# Fitting a minibinder to ClpS

This site on ClpS, the ATP-dependent Clp protease adapter protein from Shinella, mixes nonpolar surface with charged side chains. A binder has to shield the first from water without stranding the second away from polar partners. All the structures and binding effects described here come from computational prediction, not laboratory measurement.

Target sequence: MSNGDTTLTPKTSTKPKLERPKLYKVLLVNDDYTPREFVVLVLKAVFRMAEETSYRVMMTAHKMGTCVVVICARDIAETKAKEATDLAKEAGYPLLFQTEPEE

Starting binder, 65 residues long: NPVSAAQMMRVMRRMLRYVIERAEEEGEEGEEEREEEIRHFERMLERPWLRQLRRRNGEEEIEFF

A model of the two together, with the target as the first chain:
């Protein structure tokens, strides 16, 4: 008896047509306690967002509950979301950035 | 409890570091905008965050998210 992969055979192709990395959204989540200007500063500093875009993203999250900030690789998305959320926590605000798969 | 001025200054310095590091990584395009952003963050560091925010808005209240 052997510990082989005797049950698996190649299907149709030896090369996948597309190897797309799984992408993740970073979501800005609304709260009623963080100053709007602080949200804008975090978007500018952590996410390299221009000022006008930062205001629009902030206001969208304010109105809709959340807004997508960026879509990127999983590790980067999780790191940036945590950095931004931890910055806010240190400043005493409940501002939250979350990640979720894009698809 | 209100956040101390020292805690807020630490947060502002961390954000300034992100901005400076990004400016060093990016090339010449947009350099003036990035330099203005650095100066903006530096001005926030020169005065207590709450006093500067109140002064910029003048007689306005702080708007919350």
């Amino acid at each position: 008896m052997s510990n082989g992969d005797t049950t698996l055979t190649p299907k149709t192709s030896t090369k996948p047509k597309l190897e797309r990395p799984k992408l993740y959204k970073v979501l800005l989540v609304n709260d009623d306690y963080t100053p709007r200007e602080f949200v804008v500063l975090v978007l500018k500093a952590v996410f390299r967002m221009a000022e006008e875009t930062s205001y629009r993203v902030m206001m969208t999250a304010h109105k809709m509950g959340t807004c997508v900030v960026v879509i990127c690789a999983r590790d980067i998305a999780e790191t940036k979301a945590k950095e931004a959320t931890d910055l806010a926590k240190e400043a005493g605000y409940p501002l939250l950035f979350q990640t979720e798969p894009e698809e | 409890n209100p956040v101390s001025a020292a805690q807020m200054m630490r947060v502002m310095r961390r954000m300034l570091r992100y901005v400076i590091e990004r400016a060093e990584e990016e090339g010449e395009e947009g350099e003036e905008e990035r330099e203005e952003e650095i100066r903006h963050f530096e001005r926030m560091l020169e005065r207590p965050w709450l006093r500067q925010l109140r002064r910029r808005n003048g007689e306005e209240e702080i708007e919350f998210f």

The binder meets ClpS mainly through two helices and a C-terminal tail. Each trial edits the working design, the best binder so far, and is compared with it.

## Trial 1: p.Phe64Leu

In the binder's tail, Phe64 rests against target Tyr33 and Pro35. With leucine, predicted binding is essentially unchanged. Leu64 touches target Asp32 instead and keeps the backbone hydrogen bond to Arg36, so the ring seems dispensable.

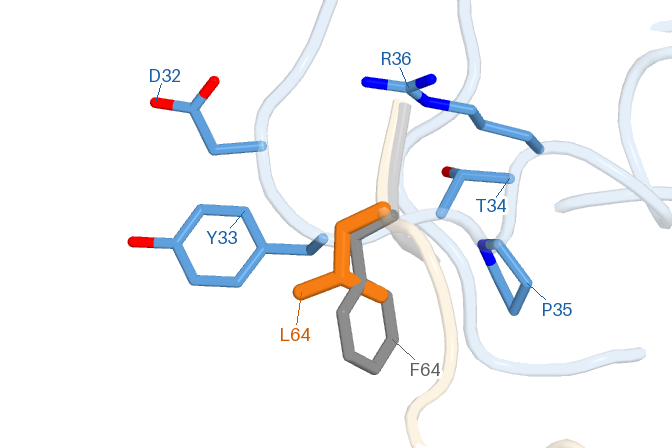
p.Phe64Leu beside target Asp32, Tyr33 and Pro35, with the old side chain gray, the new one orange and target residues blue. These views use one predicted model apiece and draw its polar contacts as dashes; the text follows the consensus of the predictions, so the two can differ.

## Trial 2: p.Phe41Met

Phe41, on the binder's second helix, contacts target Leu41. The variant is expected to be a weaker binder. It has no reliable modelled placement; perhaps flexible methionine substitutes poorly for a rigid ring.

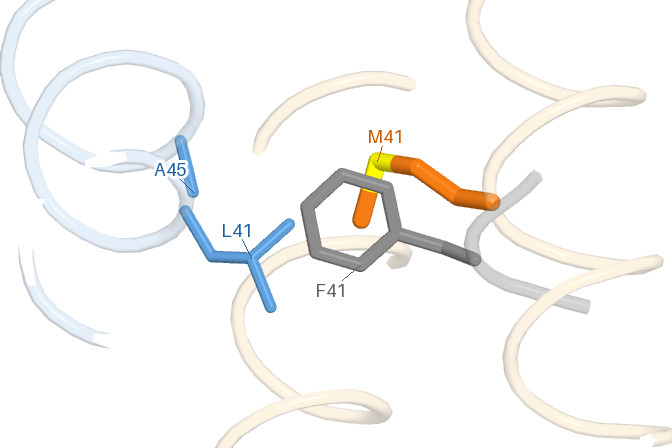
p.Phe41Met overlaid on the earlier pose, near target Leu41 and Ala45.

## Trial 3: p.Glu26Trp

On the binder's first helix, Glu26 forms a salt bridge with target Arg48. Predicted binding holds about level. Tryptophan lies against the same arginine, possibly offsetting the lost charge pair.

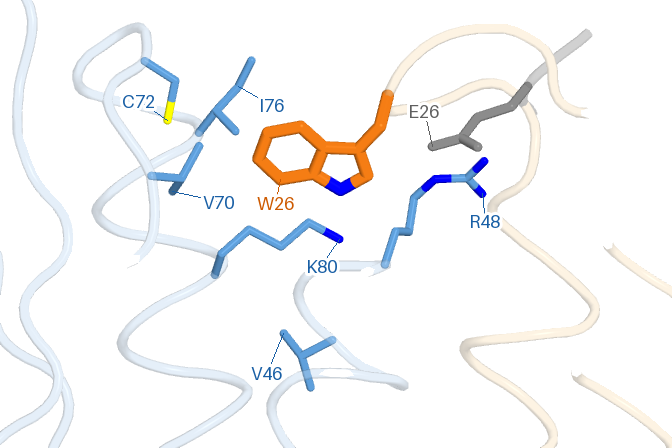
p.Glu26Trp near target Val46 and Arg48.

## Trial 4: p.Glu26Asp/p.Phe64Leu

Binder Glu26 pairs with target Arg48, while Phe64 meets target Tyr33 and Pro35. The edits leave predicted binding much the same. Asp26 keeps the bridge and Leu64 touches target Asp32. Binder Glu37 and Phe41 lose contacts, without evident net cost.

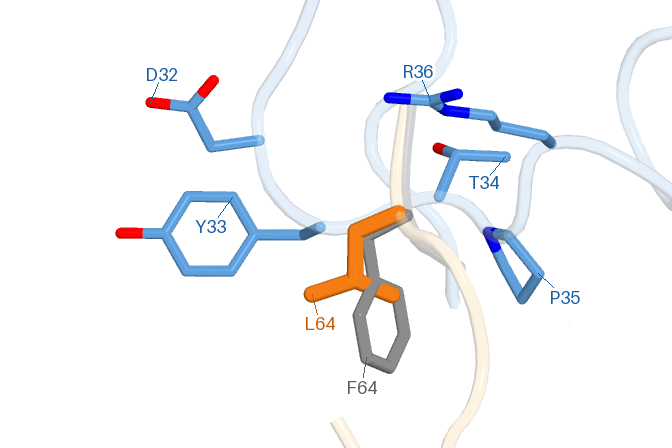
p.Phe64Leu beside target Asp32 through Arg36.

## Trial 5: p.Tyr18His

Binder Tyr18, on the first helix, touches target Ala45 and Val46 and hydrogen-bonds to Glu83. Predicted binding is similar with histidine. The smaller ring retains only target Glu83, suggesting that the other packing adds little here.

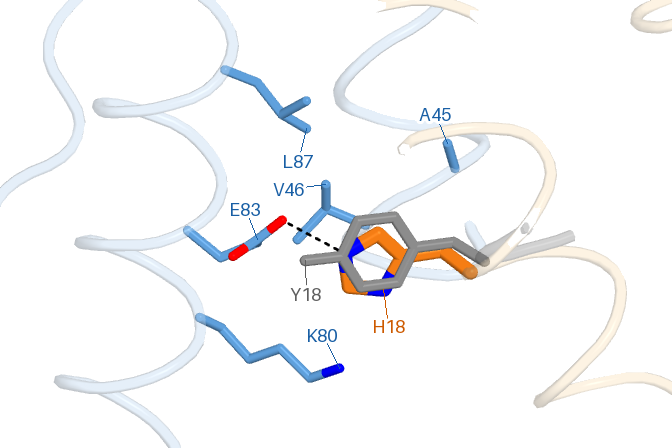
p.Tyr18His near target Ala45, Val46 and Glu83.

## Trial 6: p.Phe41Ile

Isoleucine replaces the binder ring that meets target Leu41. Predicted binding is much weaker. No dependable pose emerges, but a shorter, beta-branched side chain plausibly lacks the ring's reach.

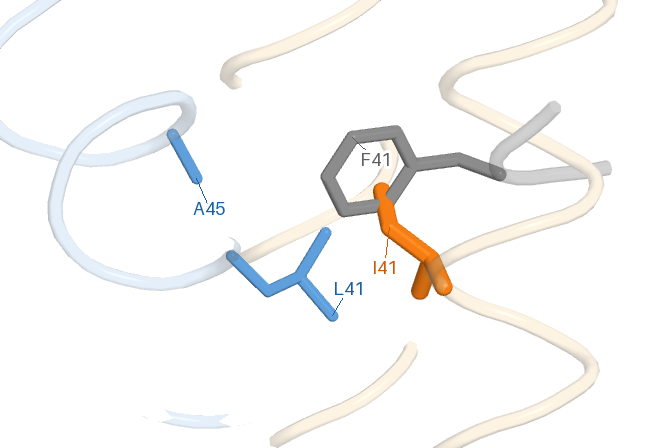
p.Phe41Ile near target Leu41 and Ala45.

## Trial 7: p.Arg10Tyr/p.Phe65Trp

Binder Arg10, on the first helix, pairs with target Glu90; terminal Phe65 occupies a pocket including target Leu28, Val39, Met58 and Leu95. This variant is expected to be a weaker binder. Its placement is uncertain, and either pocket crowding or a lost salt bridge could be responsible.

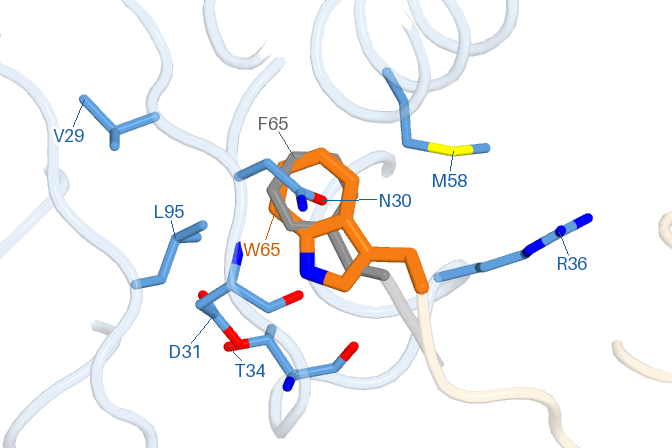
p.Phe65Trp among target Val29, Met58 and Leu95.

## Trial 8: p.Phe65Thr

Besides filling that pocket, binder Phe65 hydrogen-bonds through its backbone to target Thr34 and His62. Threonine makes predicted binding weaker. Its contacts cannot be trusted, but a small polar side chain would probably leave the pocket underfilled.

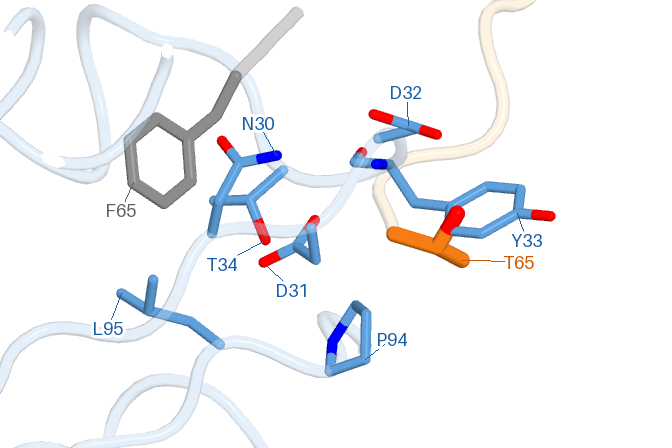
p.Phe65Thr overlaid on the earlier pose, near target Asn30, Thr34 and Leu95.

## Trial 9: p.Arg14Phe

From the first helix, binder Arg14 touches target Leu87 and forms a salt bridge with Glu90. Predicted binding is weaker. Without a credible pose, a poor fit of the stiff ring is only a guess.

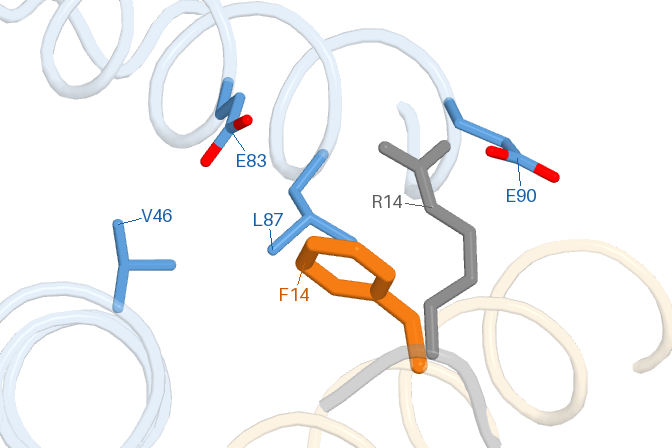
p.Arg14Phe overlaid on the earlier pose, near target Leu87 and Glu90.

## Trial 10: p.Met15Tyr/p.Tyr18Val

Binder Met15, on the first helix, nestles among target Phe38, Leu41, Val42, Ala45 and Leu87; Tyr18 bonds to target Glu83. A much weaker binder is expected. The pose is unresolved. Tyrosine may crowd the nonpolar patch, and valine cannot supply the side-chain hydrogen bond, but neither effect is isolated.

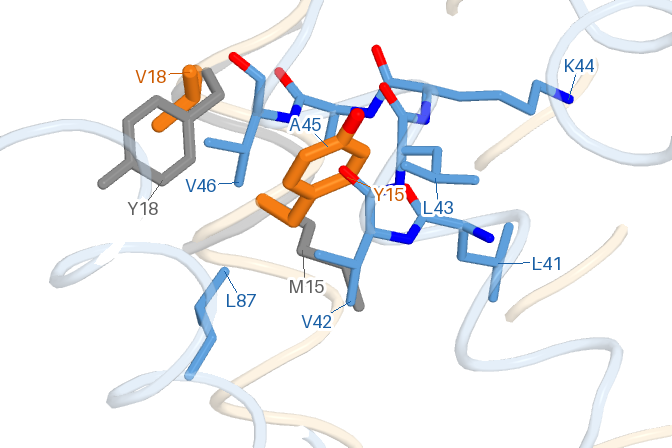
p.Met15Tyr/p.Tyr18Val overlaid on the earlier pose, near target Val42, Ala45 and Leu87.

## Trial 11: p.Arg14Met

Methionine replaces the binder arginine that engages target Leu87 and Glu90. Predicted binding hardly moves. Met14 contacts target Phe38, Leu87, Glu90 and Ala91. Charge therefore seems optional here, and a long, flexible chain may be what phenylalanine lacks.

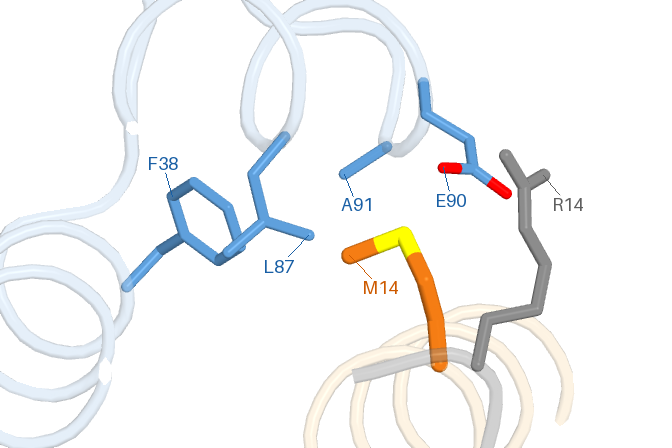
p.Arg14Met among target Phe38, Leu87, Glu90 and Ala91.

## Trial 12: p.Pro48His

The working design is still the starting binder, whose second-helix Pro48 makes no consistent target contact. With histidine, predicted binding is much stronger, and the edit is carried forward.

His48 settles against target Pro35, Phe38 and Leu41. Binder His40 gains a hydrogen bond to target Glu51, and binder Phe41 and Met44 reach target Lys44. Proline lacks the backbone hydrogen that helices use for bonding, so removing it may help the helix seat while histidine adds contact surface.

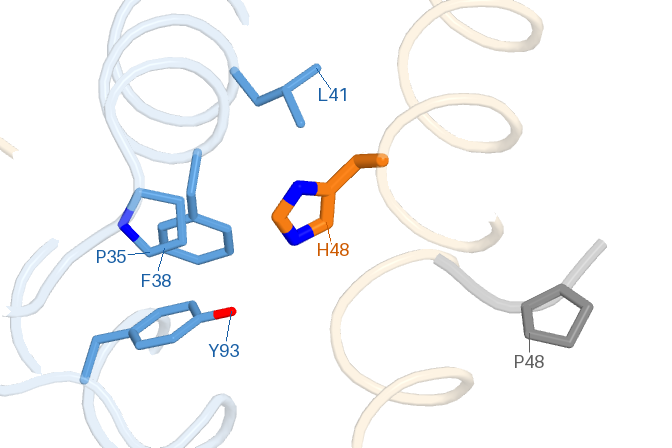
p.Pro48His near target Pro35, Phe38, Leu41 and Tyr93.

## Trial 13: p.Met15Trp/p.His40Arg

Binder Met15 fills the nonpolar patch, and His40 bonds to target Glu51. Predicted binding becomes far weaker. Trp15 keeps only target Ala45, and Arg40 finds no lasting partner. Excess bulk at position 15 would also fit trial 10, though both trials include a second edit.

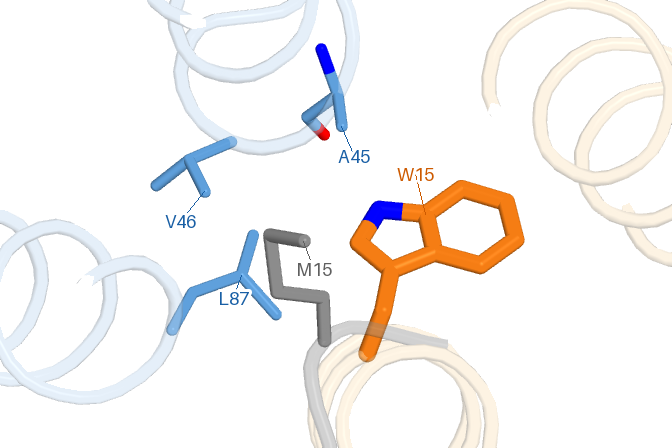
p.Met15Trp near target Ala45, Val46 and Leu87.

## Trial 14: p.His40Ala/p.Phe65Gln

These edits replace the binder's hydrogen-bond partner for target Glu51 and its pocket-filling ring. The result is expected to be a much weaker binder. Ala40 makes no stable contact, Gln65 merely grazes target Arg36, and binder Ile62 and Glu63 lose interactions. The tail seems to have lost its anchor, although either edit may contribute.

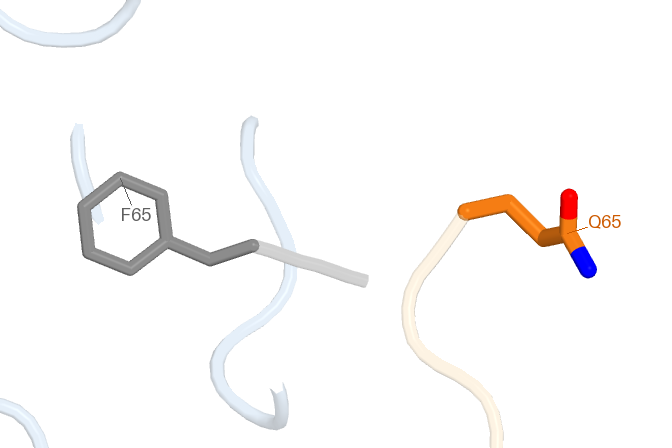
p.Phe65Gln, with no target residue near enough to draw.

## Trial 15: p.Gln7His/p.Tyr18Phe

On the binder's first helix, Gln7 hydrogen-bonds to the backbone of target Glu90, and Tyr18 to target Glu83. Little changes in predicted binding. His7 touches target Glu90 and Phe18 keeps target Ala45 and Val46, suggesting that neither hydrogen bond is essential.

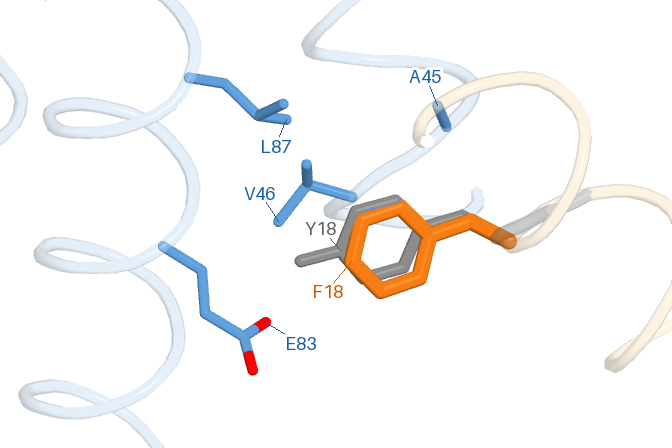
p.Tyr18Phe near target Ala45, Val46 and Glu83.

## Trial 16: p.Phe41Ile/p.Phe64Leu

Binder Phe41 now contacts target Leu41, Lys44 and Ala45; Phe64 meets target Tyr33 and Pro35. Predicted binding is far weaker. Ile41 only brushes the target, while Leu64 retains target Pro35 and the backbone bond. Given trials 1 and 6, isoleucine is the likelier cause.

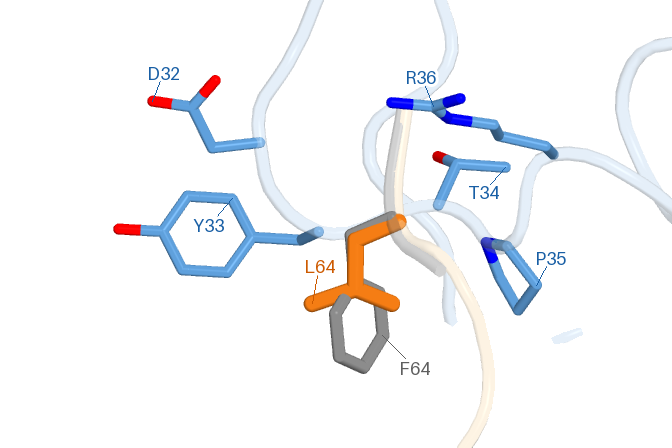
p.Phe64Leu near target Tyr33, Pro35 and Arg36.

## Trial 17: p.Arg22Met/p.Phe64Ser

Binder Arg22, on the first helix, bonds to the backbone of target Lys44 and sits by the like-charged target Arg48; Phe64 covers target Tyr33 and Pro35. A comparable binder is expected. Met22 still touches target Arg48, perhaps trading a hydrogen bond for less repulsion. Ser64 bonds to the backbone of target Asp32 and keeps its own backbone bond to Arg36.

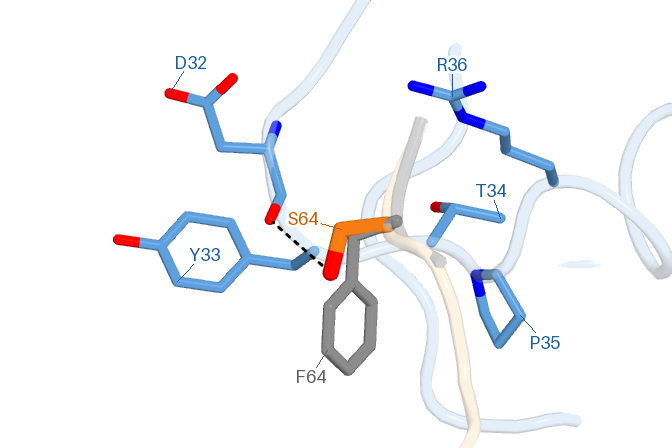
p.Phe64Ser near target Asp32 and Arg36.

## Trial 18: p.Tyr18His/p.Phe64Leu

Binder Tyr18 engages target Ala45, Val46 and Glu83, and Phe64 lies on target Tyr33 and Pro35. Predicted binding is stronger, and both edits are kept. His18 retains target Ala45 and the Glu83 hydrogen bond; Leu64 touches target Asp32 and preserves the backbone bond to Arg36. Each edit alone is neutral in the starting binder, and the contacts do not explain the joint gain.

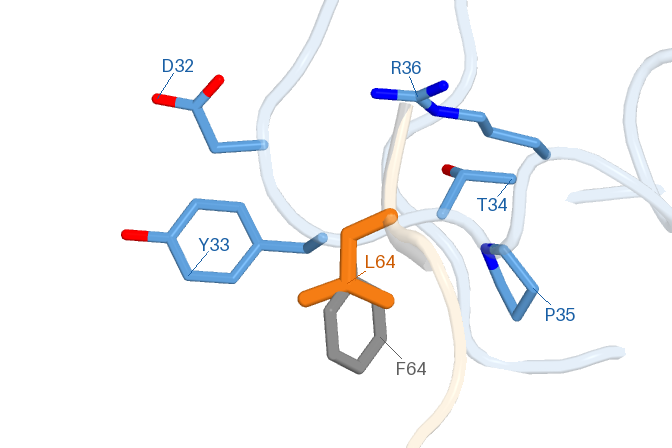
p.Phe64Leu beside target Asp32, Pro35 and Arg36.

## What ClpS wants from a binder

The best design carries p.Tyr18His/p.Pro48His/p.Phe64Leu and is expected to be a much stronger binder than the start.

Final sequence: NPVSAAQMMRVMRRMLRHVIERAEEEGEEGEEEREEEIRHFERMLERHWLRQLRRRNGEEEIELF

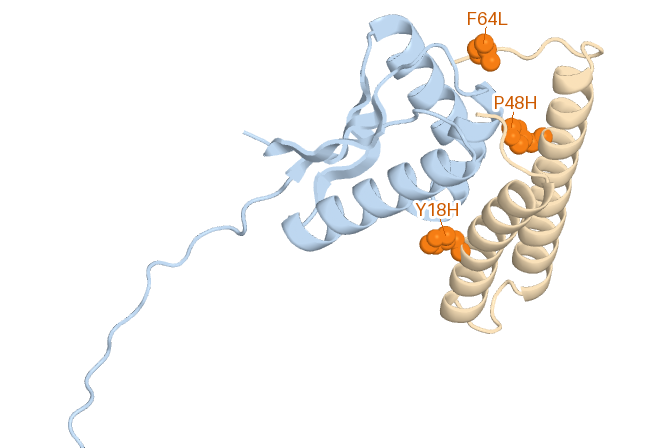
The final complex, with ClpS pale blue, the binder pale orange and side chains that differ from the start as orange spheres.

The predictions favor a binder with Phe65 in the target's pocket, Phe41 against target Leu41, and probably Met15 on the nonpolar patch. The largest predicted gain comes from histidine in place of proline at binder position 48, beside target Pro35, Phe38 and Leu41.

Binder position 14 accepts flexible arginine or methionine. Positions 18 and 64 tolerate several side chains, with histidine and leucine favored together alongside His48, and the salt bridges from positions 14 and 26 appear replaceable. The predictions discourage methionine or isoleucine at 41, phenylalanine at 14 and threonine at 65. Less certainly, because the edits come in pairs, they also discourage large aromatics at 15 and tryptophan or glutamine at 65.